Substitutions in a nanobody directed at a YolD-like protein

A histidine set in a β-strand, with both its ring and its backbone available to a partner, marked the site examined on a YolD-like family protein from Bacillaceae. Around it lay several isoleucines, a valine and a tyrosine, bordered by acidic loop residues and a short helix. The binder was a 119-residue nanobody (VHH), numbered here sequentially, like the target, and not by an antibody scheme. All structures and binding effects were predicted by computation, and none was measured in an experiment.

Target sequence: MSIMPNEKAMDIQRSMSLAMEYQREISVIYLQNGQILHFIGFIHYWNEETDDIRIINTFGDIIRLKLDEVVILYVLEANSLNINTGHHNL

Starting nanobody: EVQLVESGGGLVQPGGSLRLSCAASGRTDGVVFMGWFRQAPGQEREFVALIPIEDQSTDYSDSAKGRFTISRDNAKNTVYLQMNSLKPEDTGVYFCAAFIRSPNDRPYWGQGTQVTVSS

Here is the predicted structure of the unmutated complex.
Amino acid sequence: MSIMPNEKAMDIQRSMSLAMEYQREISVIYLQNGQILHFIGFIHYWNEETDDIRIINTFGDIIRLKLDEVVILYVLEANSLNINTGHHNL
Amino acid sequence: EVQLVESGGGLVQPGGSLRLSCAASGRTDGVVFMGWFRQAPGQEREFVALIPIEDQSTDYSDSAKGRFTISRDNAKNTVYLQMNSLKPEDTGVYFCAAFIRSPNDRPYWGQGTQVTVSS
Repeated sequence: MSIMPNEKAMDIQRSMSLAMEYQREISVIYLQNGQILHFIGFIHYWNEETDDIRIINTFGDIIRLKLDEVVILYVLEANSLNINTGHHNL
Repeated sequence: EVQLVESGGGLVQPGGSLRLSCAASGRTDGVVFMGWFRQAPGQEREFVALIPIEDQSTDYSDSAKGRFTISRDNAKNTVYLQMNSLKPEDTGVYFCAAFIRSPNDRPYWGQGTQVTVSS
């Protein structure tokens, strides 16, 4: 049971829950070791007691982060960010 | 490759306003978010505002909420940050960032534009 989480952390947790429930890809911007980084993938693991999060992309790369390192997390719509549709689908 | 060019920084008095612009060029079709970050001397770069390319769902830091507005002009590939009610603690270099869909985890950054709020 979390202790009085701040409003930002609750918004991120809700987005994570939504993405896991509907098996949706996410786009996450995070601050780690003084660097702003970005990753697109699926939430593989989330431990709500430790705030450990693991995300895996389609290449098999895994990032590990803490909830408080997340700057913003966006749940991607199927095909809405597949903007490479500039090449045709044959 | 995405190239970002910021403009609109300057010196203003407390309570003043500035509008920053960030023009994006190059291979922008993979960009999913654009936004603004800022950095004061001796501090880490911190989040200010973010806008997704595909919807109007904007996000702001606590310090920016109610004073700053991020917007975009898709026809010009340009993102704006309207900054009102500026305070001395808003002083810093403001960087435009573009976040892409590819497996690269490094965002593209502009060169930054200085904002100084001082009387």

In the starting model, CDR3 ran alongside target His38, forming hydrogen bonds to it through the backbones of Ile100 and Asp105. Binder Phe99 lay against target Ile29, Ile36 and His38, while binder Phe37, Pro107 and Trp109 also gathered around Ile36. Binder Phe33, Phe47, Leu50 and Asp59 covered the neighbouring surface, which included target Val71, Ile72 and Tyr74. Each trial was made from, and compared with, the best design up to that point, termed the reference.

(1) Leu50→Asp/Phe99→Leu scored far below the reference. Leu50 in CDR2 had rested on target Ile29 and Ile72, and Phe99 in CDR3 on target Ile29, Ile36 and His38. The variant could not be placed reliably on the target. A carboxylate among isoleucines and the loss of a broad aromatic face were both plausible causes, but their effects could not be separated.

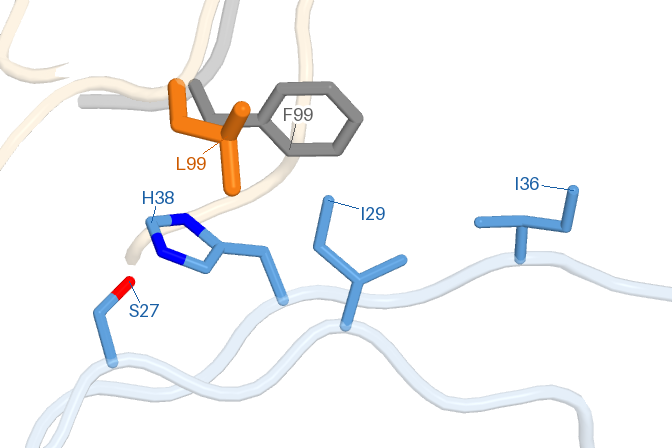
Phe99→Leu beside target Ser27, Ile29, Ile36 and His38, with the old side chain in gray, the new one in orange and target residues in blue. These views use one predicted model apiece and draw its polar contacts as dashes; a bond that most other predictions lack is treated as absent in the text.

(2) Met34→Ile left computed binding about the same. This CDR1 position made no persistent contact with the target as either methionine or isoleucine, and the substitution was not kept.

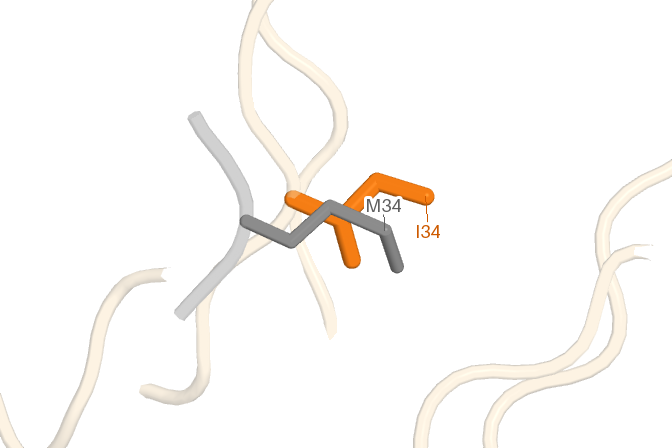
Met34→Ile, with no target residue near enough to be drawn.

(3) Gly30→Arg/Asp105→Tyr scored level with the reference and was set aside. Arg30 in CDR1 grazed target Asn84, where glycine had made no regular contact. In CDR3, Tyr105 preserved the main-chain hydrogen bond with target His38 and added packing against target Phe39, but binder Pro103 lost its contact with target Phe59. The gain and the loss may have offset each other.

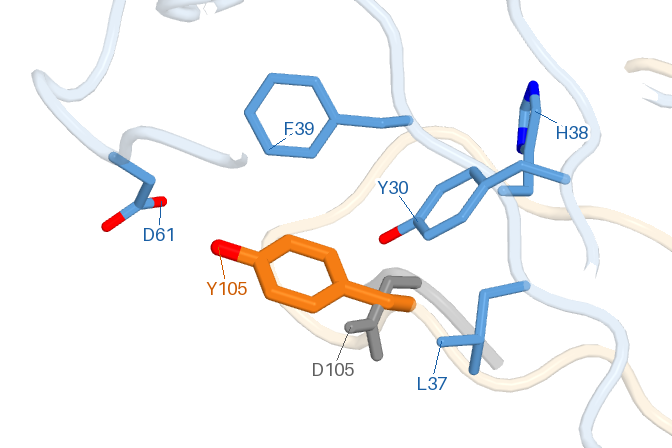
Asp105→Tyr with target Tyr30, Leu37, His38, Phe39 and Asp61.

(4) Asp55→Asn/Arg106→Val was expected neither to help nor to hurt. Asp55 in CDR2 had only skimmed target Tyr74, and asparagine made no lasting contact. Arg106 in CDR3 had brushed target Gln35 and Leu37, of which valine still reached the latter. The pose shifted, but neither charge appeared important here, and the reference stood.

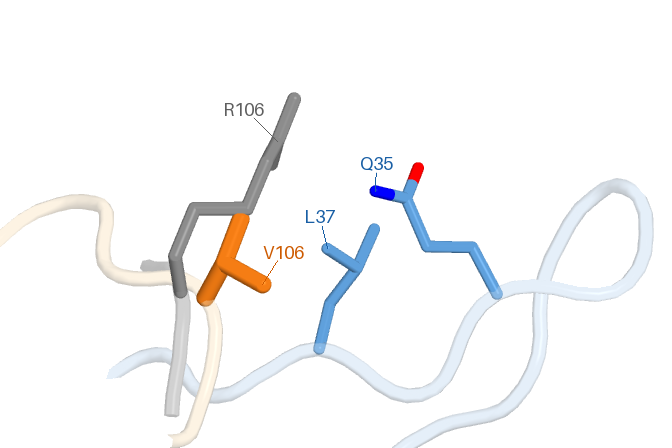
Arg106→Val near target Gln35 and Leu37.

(5) With Val31→Phe, computed binding was again essentially unchanged. The larger CDR1 side chain engaged the target no more than valine had. A hydrogen bond appeared elsewhere, between binder Asp105 and target Tyr30, without evident benefit, and Val31 was retained.

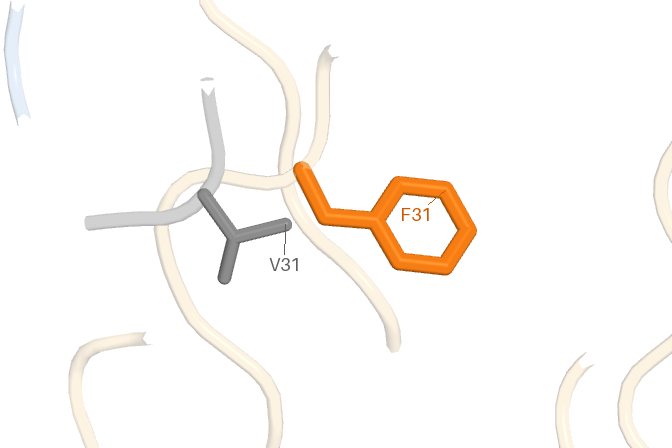
Val31→Phe, with no target residue within drawing range.

(6) Pro107→Asp was expected to give a weaker binder and was discarded. The proline, near the end of CDR3, had packed against target Ile36, and no dependable pose was obtained without it. Aspartate probably suited this nonpolar neighbour poorly, and removing the proline ring may also have loosened the loop.

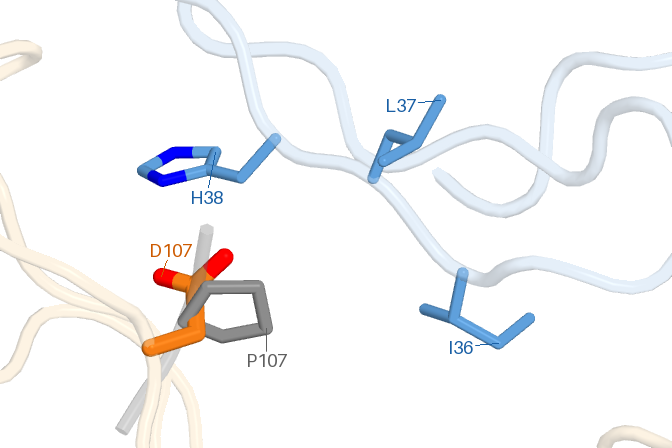
Pro107→Asp beside target Ile36, Leu37 and His38.

(7) Asp55→Pro/Asp105→Ser scored on a par with the reference, which remained in place. The pose moved, and position 55 lost its marginal contact with target Tyr74. Ser105 formed the same main-chain hydrogen bond with target His38 as aspartate and tyrosine had, showing that quite different side chains could accompany this backbone pairing.

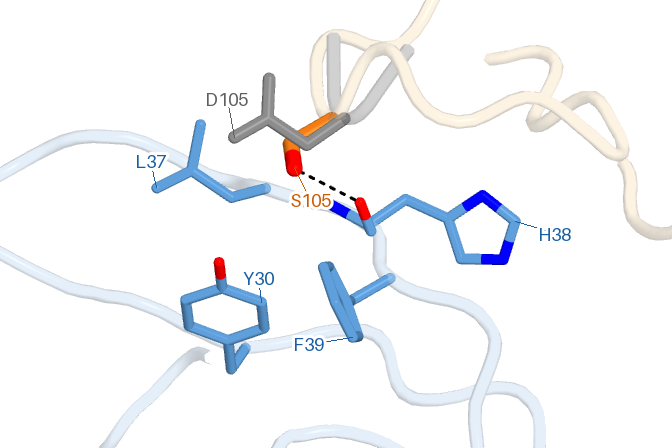
Asp105→Ser with target Tyr30, Leu37, His38 and Phe39.

(8) Computed binding went down with Phe99→Asn/Asp105→His, and the pair was rejected. The model no longer settled on a pose, so neither the packing of position 99 on target Ile29, Ile36 and His38 nor the backbone bond from position 105 could be confirmed. Since position 105 had tolerated other residues, suspicion fell on the small, polar Asn99, although it was not tested alone.

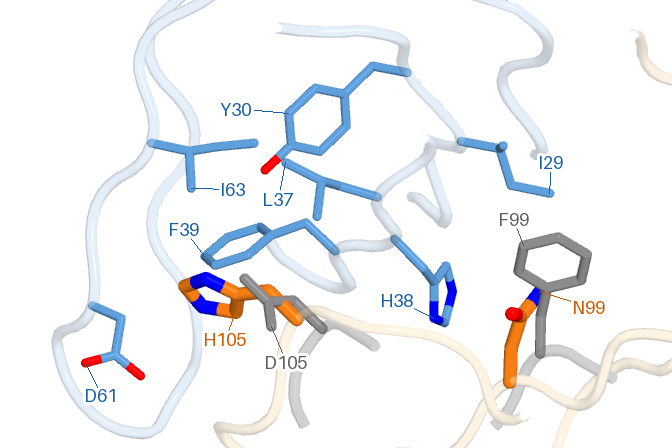
Phe99→Asn/Asp105→His among target residues including Ile29, Tyr30, His38 and Phe39.

(9) Arg106→Ala/Pro107→Trp was expected to hurt greatly and was also rejected. Arg106 had made only glancing contacts with target Gln35 and Leu37, whereas Pro107 had sat against target Ile36. The variant had no well-defined placement. Together with trial 6, this suggested that the compact, rigid shape of proline mattered and that hydrophobic bulk might not replace it.

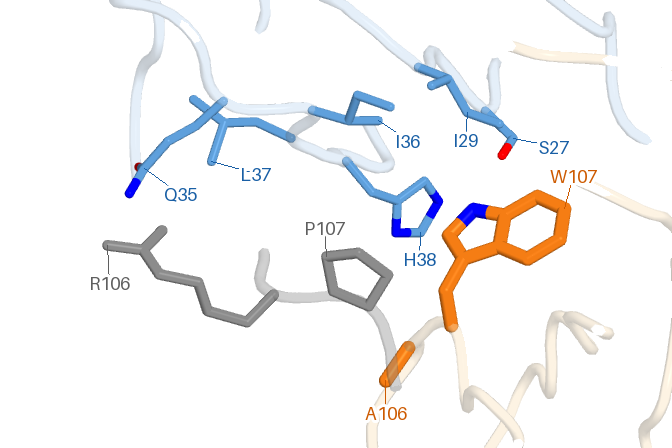
Arg106→Ala/Pro107→Trp with target Ser27, Ile29 and the stretch from Gln35 to His38.

(10) Asp29→Arg/Asp59→Asn made no appreciable difference to computed binding. Position 29 in CDR1 gave up a faint contact with target Asn84. Asn59 in CDR2 stayed against target Ile72 and added a hydrogen bond to target Tyr74, which in the shifted pose also met binder Gln56 and the backbone of Ser57. The contacts did not explain why these additions brought no gain, and the pair was not adopted.

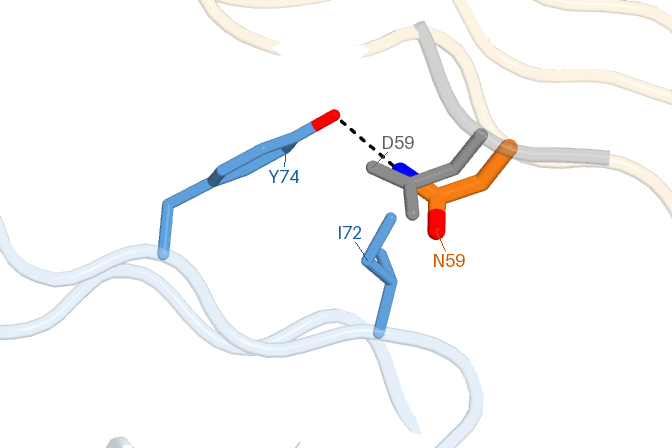
Asp59→Asn next to target Ile72 and Tyr74.

(11) Asp55→Ile/Phe99→Tyr scored below the reference and was dropped. Asp55 had scarcely reached target Tyr74, while Phe99 had been seated on target Ile29, Ile36 and His38. No trustworthy pose emerged for the variant. Tyrosine keeps the ring but adds a hydroxyl, which may have lacked room or a hydrogen-bonding partner on this largely nonpolar patch.

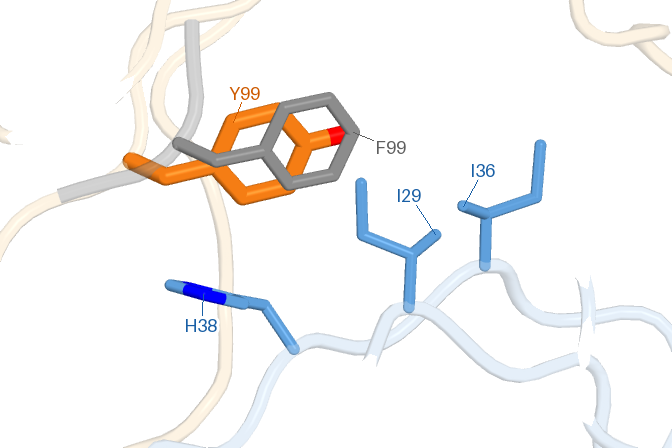
Phe99→Tyr with target Ile29, Ile36 and His38.

(12) Asp55→Ile alone scored about the same as the reference and was not kept. It removed only the light touch on target Tyr74. Its neutrality pointed to Phe99→Tyr as the cause of the decline in trial 11, implying that even one added hydroxyl was unwelcome at position 99.

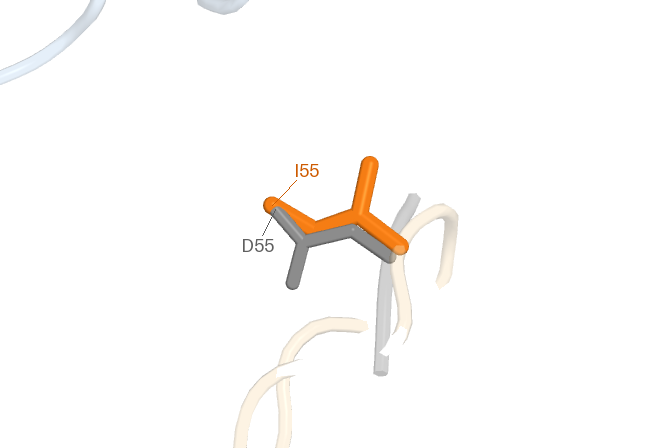
Asp55→Ile, with the old binder laid onto the new pose and no target residue close enough to be drawn.

(13) Val32→Ile/Asp105→Arg scored far above the reference and replaced it. In CDR1, Val32 had contacted target Leu81, whereas Ile32 lay against target His38. Arg105 kept the backbone bond with His38, formed a hydrogen bond to target Tyr30, and packed along target Leu37, His38 and Phe39. Arginine can lay its long aliphatic stem on a strand while its tip donates hydrogen bonds, which may have suited this surface. Both substitutions added packing around His38, however, and neither could be credited alone.

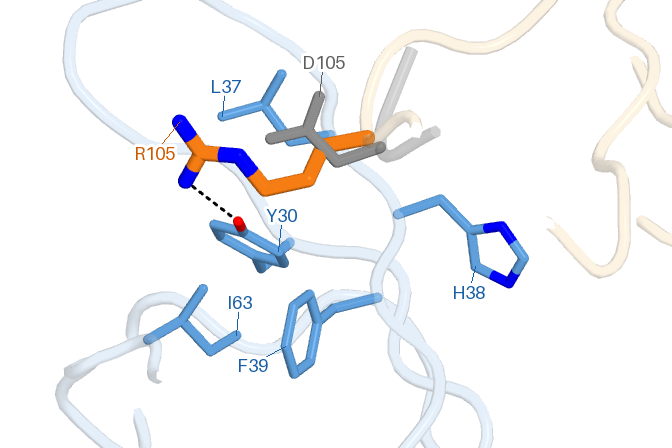
Asp105→Arg with target Tyr30, Leu37, His38, Phe39 and Ile63.

(14) Computed binding went down sharply with Arg101→Asp/Pro107→Met, and neither substitution was carried forward. In the new reference, Arg101 in CDR3 formed a salt bridge with target Glu25 and leaned on target Ile40, while Pro107 only brushed target Ile36 and Leu37. The variant could not be positioned with confidence. Aspartate would be expected to turn attraction to Glu25 into repulsion, and loss of the proline may have compounded the effect.

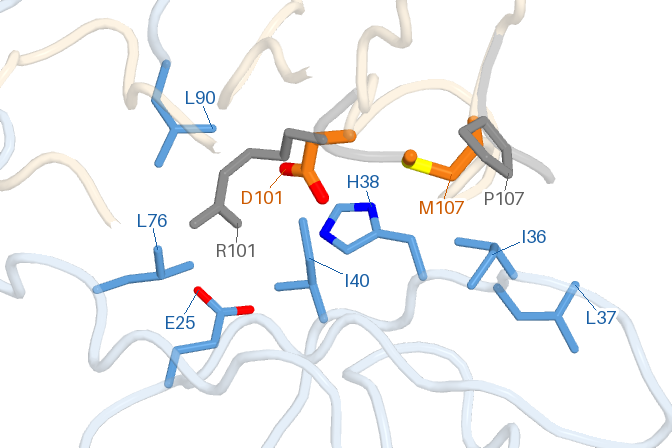
Arg101→Asp/Pro107→Met laid onto the earlier design's pose, with target residues including Glu25, Ile36, Leu37 and Ile40.

(15) Asp29→Phe/Val31→Ile/Arg105→Ala was less likely to bind, by the model, so the reference was unchanged. The two CDR1 positions had no stable target contact before or after. In a shifted pose, Ala105 merely grazed target His38, lacking the hydrogen bonds to target Tyr30 and His38 and the strand packing that arginine had supplied. That loss was the most apparent explanation, though it was not isolated.

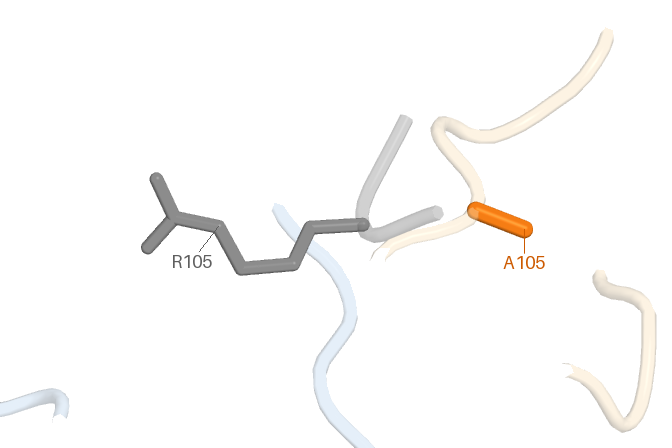
Arg105→Ala, with the old binder laid onto the new pose and no target residue near enough to appear.

(16) Phe33→Thr/Arg101→Tyr/Arg105→Ala was expected to be a stronger binder and became the reference. Tyr101 replaced the salt bridge to target Glu25 with a hydrogen bond and packed against target Glu25, Ile40 and Leu76. Thr33 in CDR1 kept the contact with target Tyr74 but not that with Ser27, and Ala105 again only skimmed target His38. As the pose shifted, binder Pro52 met Tyr74 and binder Pro107 settled on target Leu37 and His38, while binder Ile32 and Phe47 left His38 and target Ile72, respectively. Because Arg105→Ala had also been part of trial 15, the gain probably came from Tyr101, Thr33 or both, and any need for Arg105 seemed to depend on its surroundings.

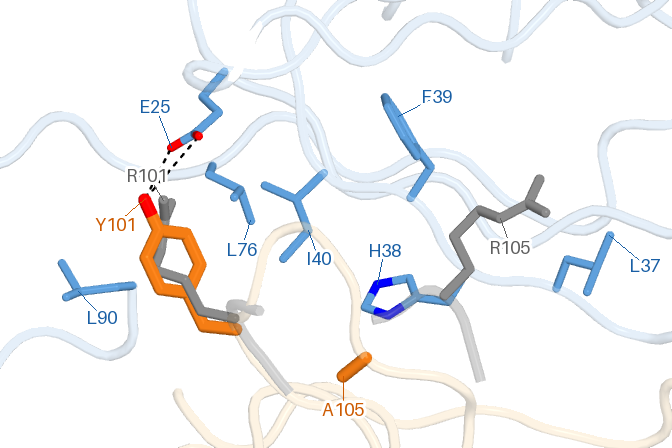
Arg101→Tyr/Arg105→Ala with target residues including Glu25, His38, Ile40 and Leu76.

(17) Pro52→Thr/Tyr101→Glu/Asn104→Gln scored far below the reference and was not retained. Thr52 in CDR2 still lay on target Tyr74, and position 104 in CDR3 lost only slight contacts with target Asn57 and Asp61. Glu101 gave up target Glu25, Ile40 and Leu76 and rested on target Leu81, and in the altered pose binder Leu50 parted from target Ile29. As in trial 14, an acid at position 101 accompanied a large decline, consistent with repulsion by Glu25.

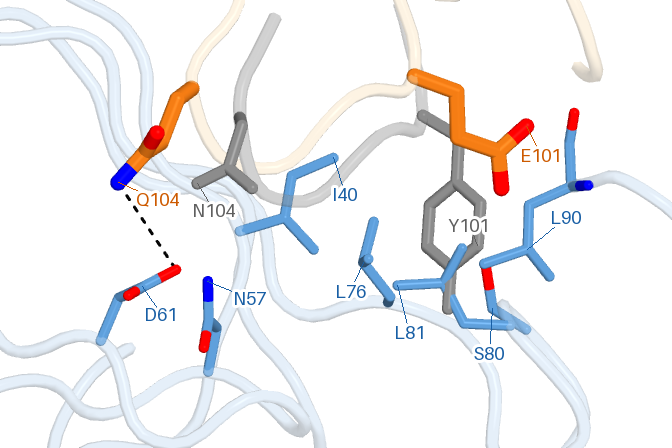
Tyr101→Glu/Asn104→Gln with target residues including Ile40, Asn57, Asp61, Leu76 and Leu81.

(18) With Pro52→His, computed binding went up, and the variant became the reference. Histidine packed against target Tyr74 as proline had. Nearby, binder Glu54 gained hydrogen bonds to Tyr74 and to the backbone of target Glu77, and binder Phe47 returned to target Ile72. In exchange, binder Leu50 left target Ile29, and binder Asp59 lost a hydrogen bond to Tyr74. The improvement belonged to this single substitution, perhaps because an aromatic ring suited the tyrosine or because it let CDR2 rearrange around it.

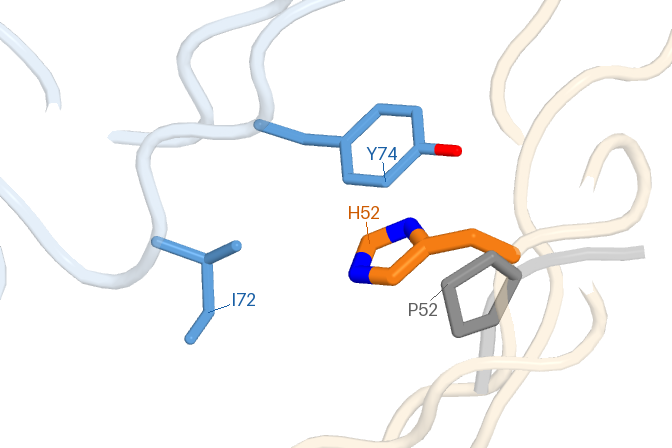
Pro52→His beside target Ile72 and Tyr74.

The design from trial 18 was the best overall. It carried Val32→Ile/Phe33→Thr/Pro52→His/Arg101→Tyr/Asp105→Ala relative to the starting nanobody, scored far above it, and had a confidently predicted interface.

Final nanobody: EVQLVESGGGLVQPGGSLRLSCAASGRTDGVITMGWFRQAPGQEREFVALIHIEDQSTDYSDSAKGRFTISRDNAKNTVYLQMNSLKPEDTGVYFCAAFIYSPNARPYWGQGTQVTVSS

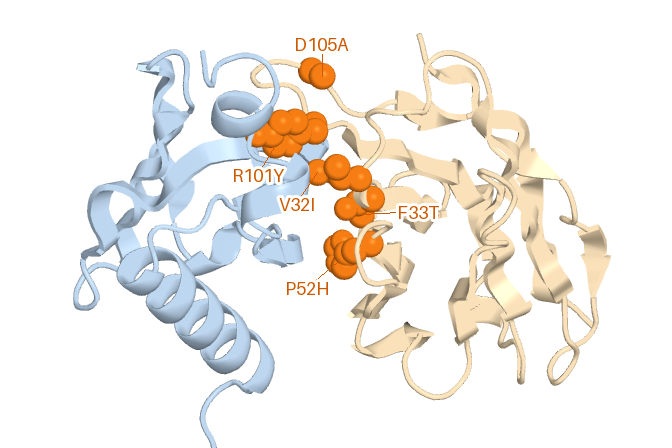
The whole final complex, with the target in pale blue, the binder in pale orange and the side chains that differ from the start as orange spheres.

Taken together, the predictions favoured a binder that covered the target's strands with nonpolar side chains. Phe99 lay on target Ile29 and His38, framework Phe37 and Trp109 on target Ile36, Phe47 on target Val71 and Ile72, and Leu50 and Asp59 on Ile72. In CDR3, Pro103 met target Phe59 and Pro107 met target His38. Phenylalanine at 99 and proline at 107 appeared especially worth preserving, since every variant that altered either scored lower, although most also carried other substitutions.

At the margins of this core, the predictions favoured side chains able to combine packing with polar interactions. Position 101 was served by arginine or, in the best design, tyrosine, each bonding to target Glu25 while covering Ile40. Histidine was preferred to proline at 52, against target Tyr74, where binder Glu54 and Asp55 supplied hydrogen bonds despite lying near the like charge of target Glu77. Position 105 depended on context: arginine accompanied a large gain alongside Ile32, yet alanine sufficed with Thr33 and Tyr101. Substitutions at binder positions 29 to 31, 34 and 55 offered no evident benefit where they were tried. The predictions argued against an acid at 101 or 107, probably against one at 50, and against a smaller or more polar residue at 99.